# Fitting a minibinder to a phosphohistidine phosphatase

How can one small protein complement a surface that is basic in one place, acidic in another and partly nonpolar in between? That is the problem posed by this site on phosphohistidine phosphatase from Mucilaginibacter. All structures here are generated by a model, and the effects on binding are predicted from them, not measured.

Target sequence: MKQLMLIRHANALHQYVKGDFERQLSPKGINEAIEMADRVKEAGIKPQLIVTSEAARAESTAQIFAERLGLPAPTTNGVIYAGDQNDLLKIINELPAKKDCIALVGHNPDISNLLYLLTGDLKDVPTATVVLISFEFDDWQLISGGTGTIKWYGSPA

Starting binder: DEEEEEELEKLAKKYGKKLLEILEVAKDNLDEAYEQLEDLMDELFEDTKDNNEAAKPIAEMIMQFNQQLKKAAKNDKEAFEELYKEVKKQF

Modelled complex:
């Protein structure tokens, strides 16, 4: 059984000078990420690896989750920032076979699109929302449209 | 029923206009367009809270636009012009 944890990056500041890529987490976003990481831990869910967008807000969110859950430092994937749901699916299909639960930190609308593609469930995915999706097979390459079931969903207070 | 259909039509018109605005931004600042598109999905769920049936067709419209915008960004301005025509046709 493979499990994919989708995480939308936490709340970020608005920046008008350099562009979206370098937007930082707001104080609210830092608190959201800590809260949600702690709730994931309390639920007994532990991803083995975190893959994240290179955008500052996503990488910071991923780092907070890694620290709170006692995981290795996140790895980055440069496609996540500007990729659509099909680009994200390709990343998922290439995930390491020896890992059974992996988290991906990304952006809307692509996180929402990917969730809808994989499960058929249209759900709100606010910042710092965590969705755990499980699949009835042991091969990341078999993950495709409609093959996932939501097992856990949480949004910050 | 007729009230649901009328509400959907209003939402589609509102969101179609917003998508055209985002496309205009994308011509000069793609990263800003991505930020606005991210905010648009949040707005949809606020507008339709407790009513996923109303959200679904509009969410699908936003999802198709997002995919087309990102495909157009990889190709060039001919693809942007095709996207503009397609969005304009929606409303």
């Amino acid at each position: 059984m493979k499990q994919l944890m989708l995480i939308r990056h936490a709340n970020a500041l608005h920046q008008y000078v350099k562009g979206d890529f370098e937007r930082q987490l707001s104080p609210k976003g830092i608190n959201e990420a800590i809260e949600m990481a702690d709730r994931v831990k309390e639920a007994g869910i532990k991803p083995q690896l975190i893959v994240t967008s290179e955008a500052a807000r996503a990488e910071s969110t991923a780092q907070i989750f890694a620290e709170r859950l006692g995981l290795p430092a996140p790895t980055t994937n440069g496609v996540i920032y500007a990729g659509d749901q099909n680009d994200l699916l390709k990343i998922i299909n290439e995930l390491p076979a020896k890992k059974d639960c992996i988290a991906l930190v990304g952006h809307n609308p692509d996180i929402s699109n990917l969730l809808y593609l994989l499960t058929g469930d249209l759900k709100d995915v606010p910042t710092a929302t965590v969705v755990l999706i499980s699949f009835e097979f042991d091969d990341w390459q078999l993950i495709s449209g409609g093959t996932g079931t939501i097992k856990w969903y949480g949004s910050p207070a | 029923d007729e009230e649901e259909e009328e509400e959907l039509e209003k939402l589609a018109k509102k969101y179609g206009k917003k998508l055209l605005e985002i496309l205009e931004v994308a011509k000069d600042n793609l990263d800003e367009a991505y930020e606005q598109l991210e905010d648009l999905m949040d707005e949809l769920f606020e507008d339709t809270k407790d009513n996923n049936e109303a959200a679904k067709p509009i969410a699908e419209m936003i999802m198709q636009f997002n995919q087309q915008l990102k495909k157009a960004a990889k190709n060039d301005k001919e693809a942007f012009e095709e996207l503009y025509k397609e969005v304009k046709k929606q409303f």

The binder meets the target through helices 2 and 3. Each mutant is made from, and compared with, the best design so far, called the parent. Mutated residues always belong to the binder, and their contact partners to the target.

## The two contact helices

Q: Asp42 forms a salt bridge with target Arg8, Phe45 rests on Leu122, Lys123 and Asp124, Glu60 hydrogen-bonds to Tyr116, and Lys70 pairs with Asp110. What does Asp42Gln + Phe45Lys + Glu60Phe + Lys70Asn do?

A: Computed binding goes down sharply, and no reliable binding arrangement emerges. Losing salt bridges and aromatic packing is a plausible cause, but no single mutation can be blamed.

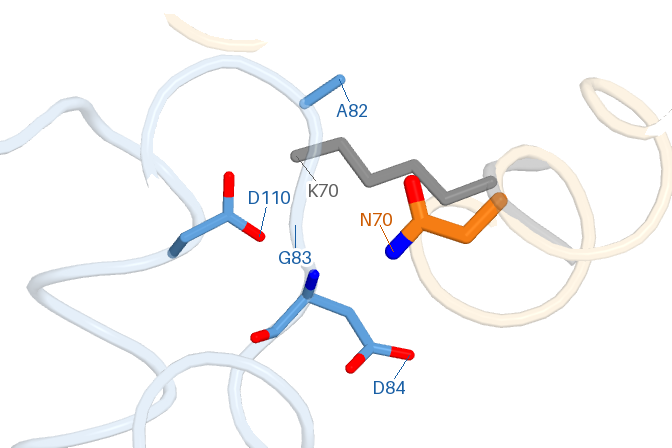
Lys70Asn, laid onto the parent's pose near target Ala82, Asp84 and Asp110, with the old side chain gray, the new one orange and target residues blue. Each close-up shows one of several predicted models, with close polar atoms joined by dashes; the text follows the consensus of the predictions, so the two can differ.

Q: Leu37, on helix 2, sits against target Pro109. How does Leu37Tyr fare?

A: The predicted effect is strongly negative. Tyrosine only grazes Pro109, while binder Asp31 loses target Tyr81 and binder Tyr34 loses target Ala82. The larger ring probably fits poorly and disturbs its neighbors along the helix.

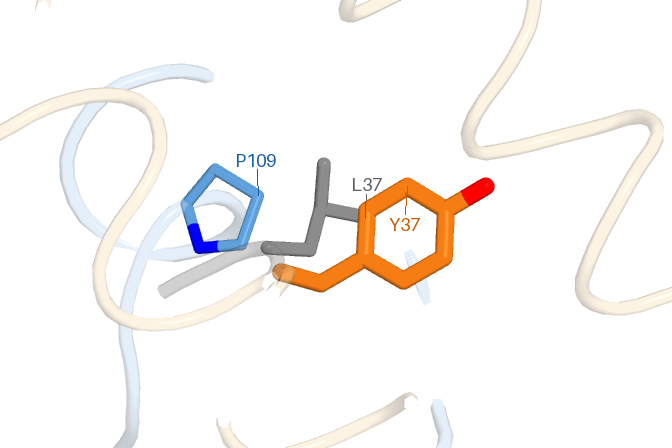
Leu37Tyr beside target Pro109.

Q: Glu35 hydrogen-bonds to target His14, Asp42 pairs with Arg8, Phe45 covers the Leu122 loop, and Met63 lies against Asn113 and Tyr116. What follows from Glu35Tyr + Asp42Tyr + Phe45Gln + Met63Tyr?

A: The combination is computed to be highly unfavorable, and the binder's placement becomes uncertain. Added bulk, lost charge and the missing phenylalanine could all contribute.

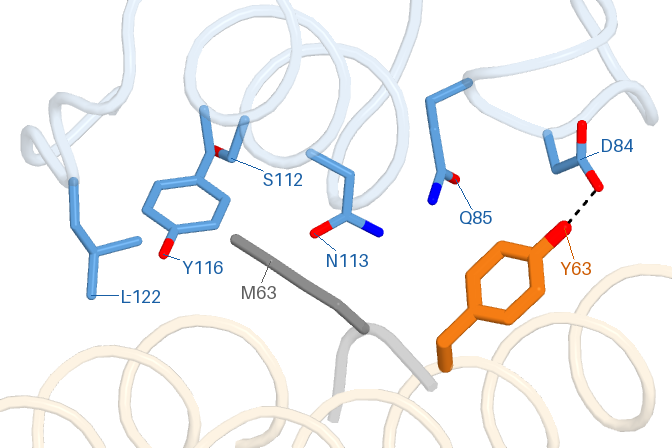
Met63Tyr with target Ser112, Asn113, Tyr116 and Leu122.

## The basic pocket and its rim

Q: Glu38 forms a salt bridge with target Arg8 and a hydrogen bond with His9. Asp31 contacts target Tyr81, Glu35 reaches His14, and Met63 meets Tyr116. What about Asp31Val + Glu35Ser + Glu38Tyr + Met63Val?

A: Computed binding falls steeply, leaving no dependable picture of the contacts. Stripping acids from helix 2 likely spoils its match to a pocket of arginines and histidines.

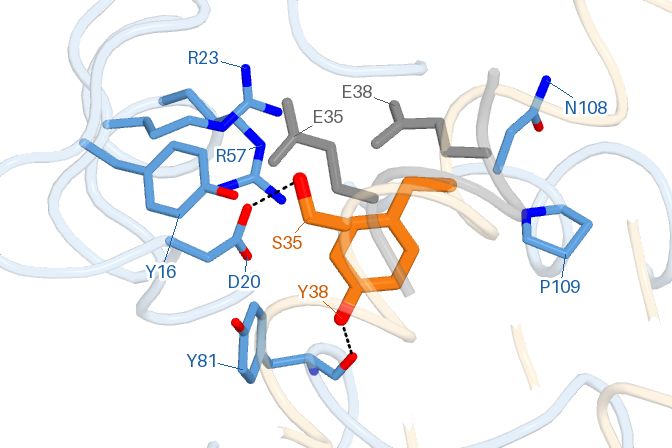
Glu38Tyr and Glu35Ser near target Arg23, Arg57 and Asn108.

Q: Glu35 and Glu38 face that same pocket. On helix 3, Lys56 skims target Tyr116 and Leu122, and Ala59 touches Leu122. How does Glu35Leu + Glu38Ile + Lys56Asn + Ala59Val compare?

A: It has a large negative predicted effect, with no trustworthy pose. Hydrocarbon side chains cannot replace the glutamates' polar bonds, though the helix 3 mutations may matter too.

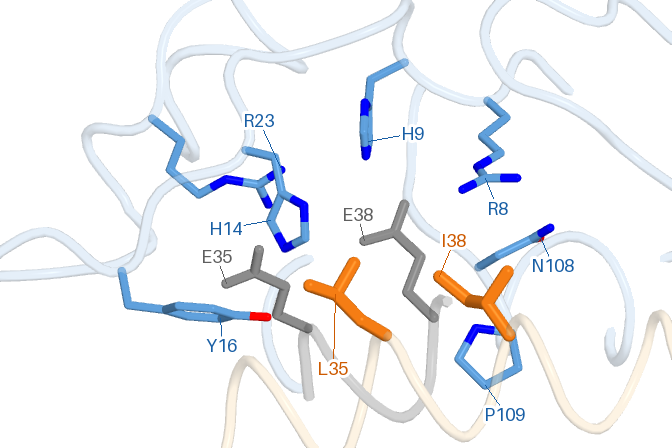
Glu38Ile and Glu35Leu with target Arg8, His9 and His14.

Q: Glu38 pairs with target Arg8, Met41 and Asn66 flank Pro109, Asn66 also hydrogen-bonds to Asp110, and Met63 touches Asn113 and Tyr116. What comes of Glu38Asp + Met41Lys + Met63Phe + Asn66Ser?

A: This mutant is computed to be very unfavorable and cannot be placed with confidence. Lys41 may bring an unwelcome charge to a nonpolar contact beside the basic pocket, and Ser66 may be too short to reach Asp110. Neither is tested alone.

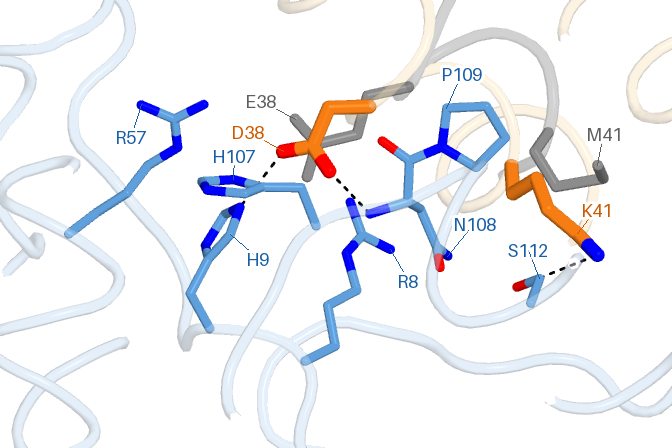
Glu38Asp and Met41Lys near target Arg8, His9 and Pro109.

## The acidic patch

Q: Lys70, on helix 3, lies along target Ala82 and Asp84 and forms a salt bridge with Asp110. What happens with Lys70His?

A: Computed binding goes far down. Histidine hydrogen-bonds to the backbone of Ala82 and Asp84 and touches Gly83, but the salt bridge is gone. These new contacts apparently cannot replace a long, positive side chain.

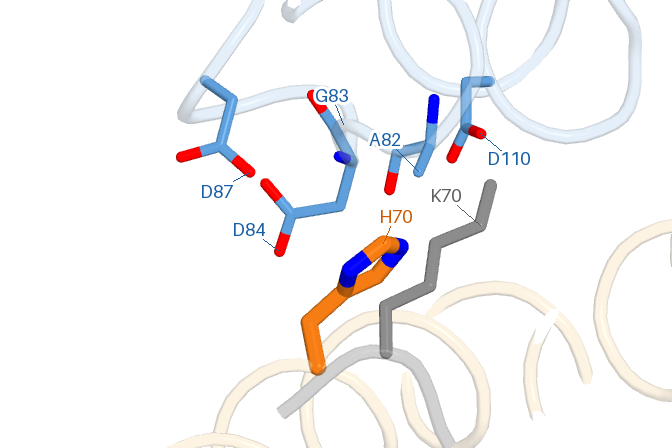
Lys70His among target Ala82, Gly83, Asp84 and Asp110.

Q: And if the same lysine, the partner of target Asp110, undergoes Lys70Met?

A: Again the predicted effect is strongly negative, this time without a credible pose. Methionine has much of lysine's length but no charge, which suggests that the charge is what counts.

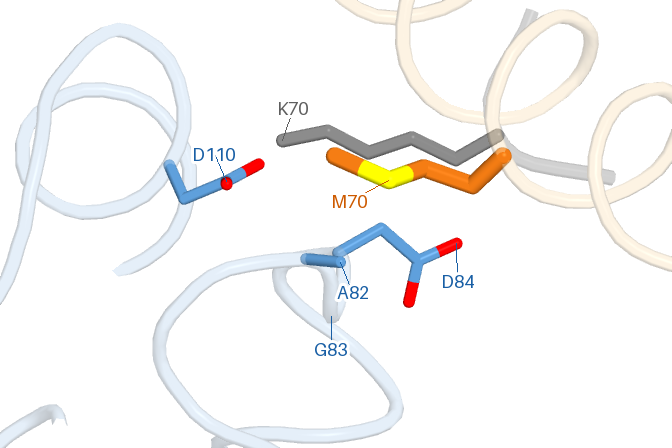
Lys70Met near target Ala82, Asp84 and Asp110.

Q: Asp31 hydrogen-bonds to target Tyr81, Met63 meets Asn113 and Tyr116, Asn66 bonds to Asp110, and Ala72 has no steady partner. What does Asp31Glu + Met63Ile + Asn66Ile + Ala72Glu do?

A: It is computed to be deeply unfavorable, and its contacts are uncertain. Isoleucine cannot supply the hydrogen bond of Asn66, and its branched shape may fit poorly at either position.

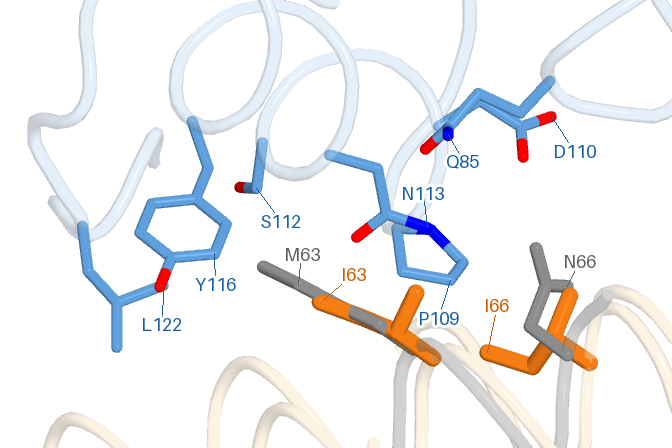
Met63Ile and Asn66Ile with target Pro109, Asp110 and Asn113.

## Along the target's Tyr116 helix

Q: Asn52 and Lys56 brush target Leu122, Glu60 hydrogen-bonds to Tyr116, and Gln67 leans on Asp84. How does Asn52Thr + Lys56Arg + Glu60Asn + Gln67Glu fare?

A: Computed binding is essentially unchanged, so the parent stays. Arg56 settles against Leu122, Thr52 makes no steady contact, and Asn60 nearly leaves Tyr116. Glu67 hydrogen-bonds to target Asn113 and the Gln85 backbone but sits near the like charges of Asp84 and Asp110. Gains and losses may cancel.

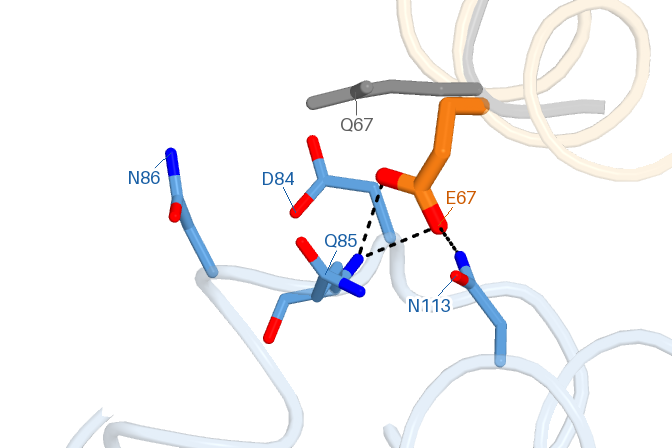
Gln67Glu with target Asp84, Gln85 and Asn113.

Q: Tyr34 touches target Ala82, Phe45 covers the Leu122 loop, Glu60 bonds to Tyr116, and Gln67 meets Asp84. What about Tyr34Ile + Phe45Asn + Glu60Arg + Gln67Glu?

A: Computed binding drops substantially. Ile34 shifts to target Tyr81, Asn45 contacts only Asp124, and Arg60 reaches Tyr116 and Leu122. Glu67 hydrogen-bonds to Gln85 and Asn86, close to the negative Asp84. Lost aromatic packing may outweigh the new contacts.

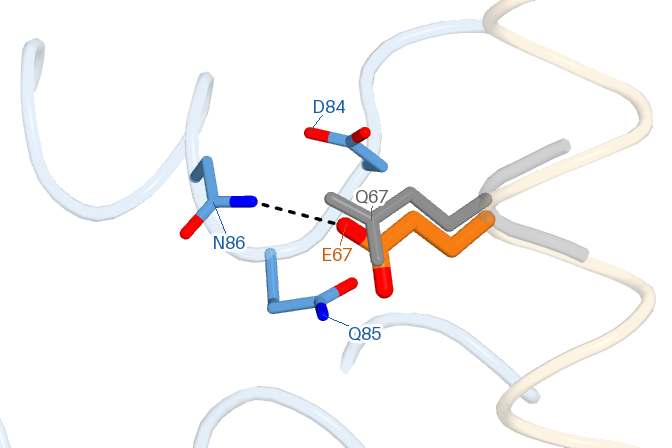
Gln67Glu beside target Asp84, Gln85 and Asn86.

Q: Glu60 both rests on and hydrogen-bonds to target Tyr116. What does Glu60Arg do alone?

A: The predicted effect is positive, and this mutant becomes the parent. Arg60 gives up the hydrogen bond but lies across Tyr116 and Leu122. Binder Met63 gains target Ser112 and Leu122, and binder Gln67 bonds to the Gln85 backbone, although Phase45 loses Leu122. Broader packing along helix 3 probably helps, and the previous mutant's loss likely comes from its other mutations.

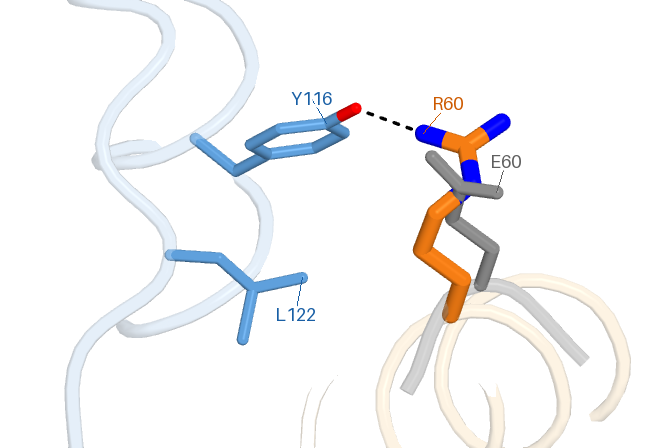
Glu60Arg with target Tyr116 and Leu122.

## The pocket arginines and the surface beyond

Q: In this parent, Glu35 pairs with target Arg23, and Glu38 with Arg8 and Arg23. Phe45 touches Lys123 and Asp124, and Gln67 meets Asp84 and Gln85. What follows from Glu35Ala + Glu38Lys + Phe45Tyr + Gln67Ser?

A: The set is computed to be severely unfavorable, with no convincing placement. Repulsion between Lys38 and the target's arginines is a likely contributor.

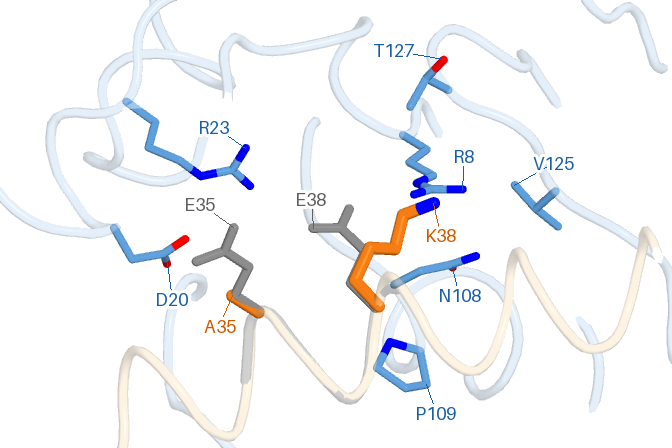
Glu38Lys and Glu35Ala, laid onto the parent's pose near target Arg8, Asp20 and Arg23.

Q: Glu35 pairs with target Arg23 while lying near the negative Asp20. How does Glu35Asp compare?

A: The predicted effect is about neutral, and Glu35 stays. Aspartate keeps both the salt bridge and the nearby like charge, which may explain the tie.

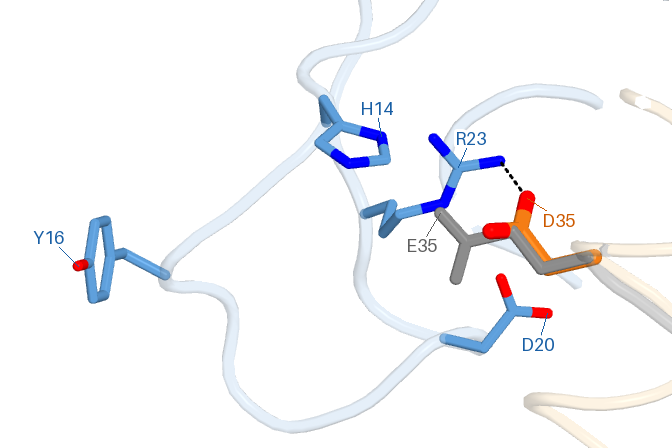
Glu35Asp near target His14, Tyr16, Asp20 and Arg23.

Q: Binder Leu23, on helix 1, has no steady target contact. Glu38 engages target Arg8, His9 and Arg23, Met63 spans Ser112, Asn113, Tyr116 and Leu122, and Gln67 meets Asp84 and Gln85. What does Leu23Ile + Glu38Asp + Met63Phe + Gln67Asn do?

A: Computed binding goes up, making this the new parent. Asp38 loses Arg23 but keeps Arg8 and His9 and adds a hydrogen bond to the target's Asn108 backbone. Phe63 extends methionine's contacts to Pro109, Asn67 keeps glutamine's partners, and Ile23 stays out of the interface. Elsewhere, binder Phe45 and Asn52 engage target Leu122 as Arg60 leaves it.

A closer fit at positions 38 and 63 is plausible, but neither is isolated. Both mutations also appear in the unfavorable mutant carrying Met41Lys + Asn66Ser, so their context seems to matter.

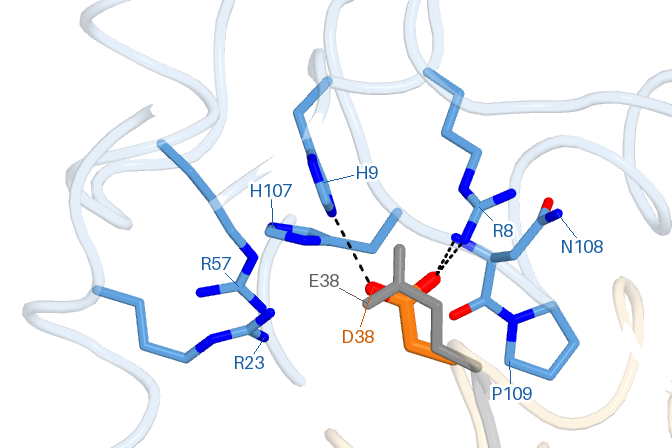
Glu38Asp among target Arg8, His9, Arg23 and Asn108.

Q: Glu35 now hydrogen-bonds to target His14 as well as pairing with Arg23. What does Glu35Asp do in this setting?

A: Computed binding holds about level, and the parent is kept. Asp35 loses His14 and touches Asp20 but retains the salt bridge, suggesting that either acid serves here.

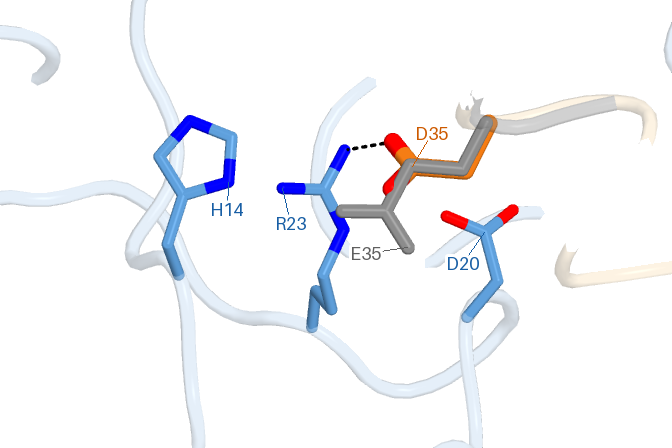
Glu35Asp with target His14, Asp20 and Arg23.

## The whole interface

The best design carries Leu23Ile + Glu38Asp + Glu60Arg + Met63Phe + Gln67Asn. Its predicted binding is far better than that of the starting binder, and its interface is modelled with confidence.

Final binder: DEEEEEELEKLAKKYGKKLLEIIEVAKDNLDEAYEQLDDLMDELFEDTKDNNEAAKPIARMIFQFNNQLKKAAKNDKEAFEELYKEVKKQF

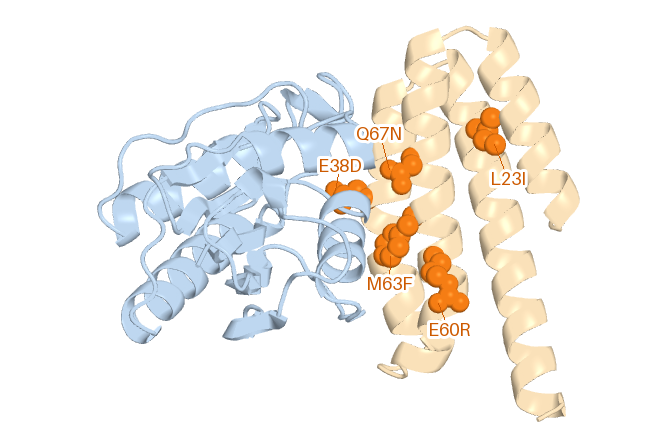
The final complex, with the target pale blue, the binder pale orange and side chains that differ from the start as orange spheres.

On binder helix 2, the predictions favor acids facing the basic pocket: aspartates at 38 and 42 for target Arg8, and either acid at 35 for Arg23. Beside them, the best design keeps nonpolar Leu37 and Met41 on target Pro109, and Phe45 on the Leu122 loop.

On helix 3, they favor positive Lys70 for target Asp110 and long Arg60 against Tyr116, both supported by single mutations. Aromatic Phe63 and the amides at 66 and 67 are supported only in combination. The predictions argue against tyrosine at 37, against losing the charge at 70, and against combinations that remove the acid at 38 or replace Phe45.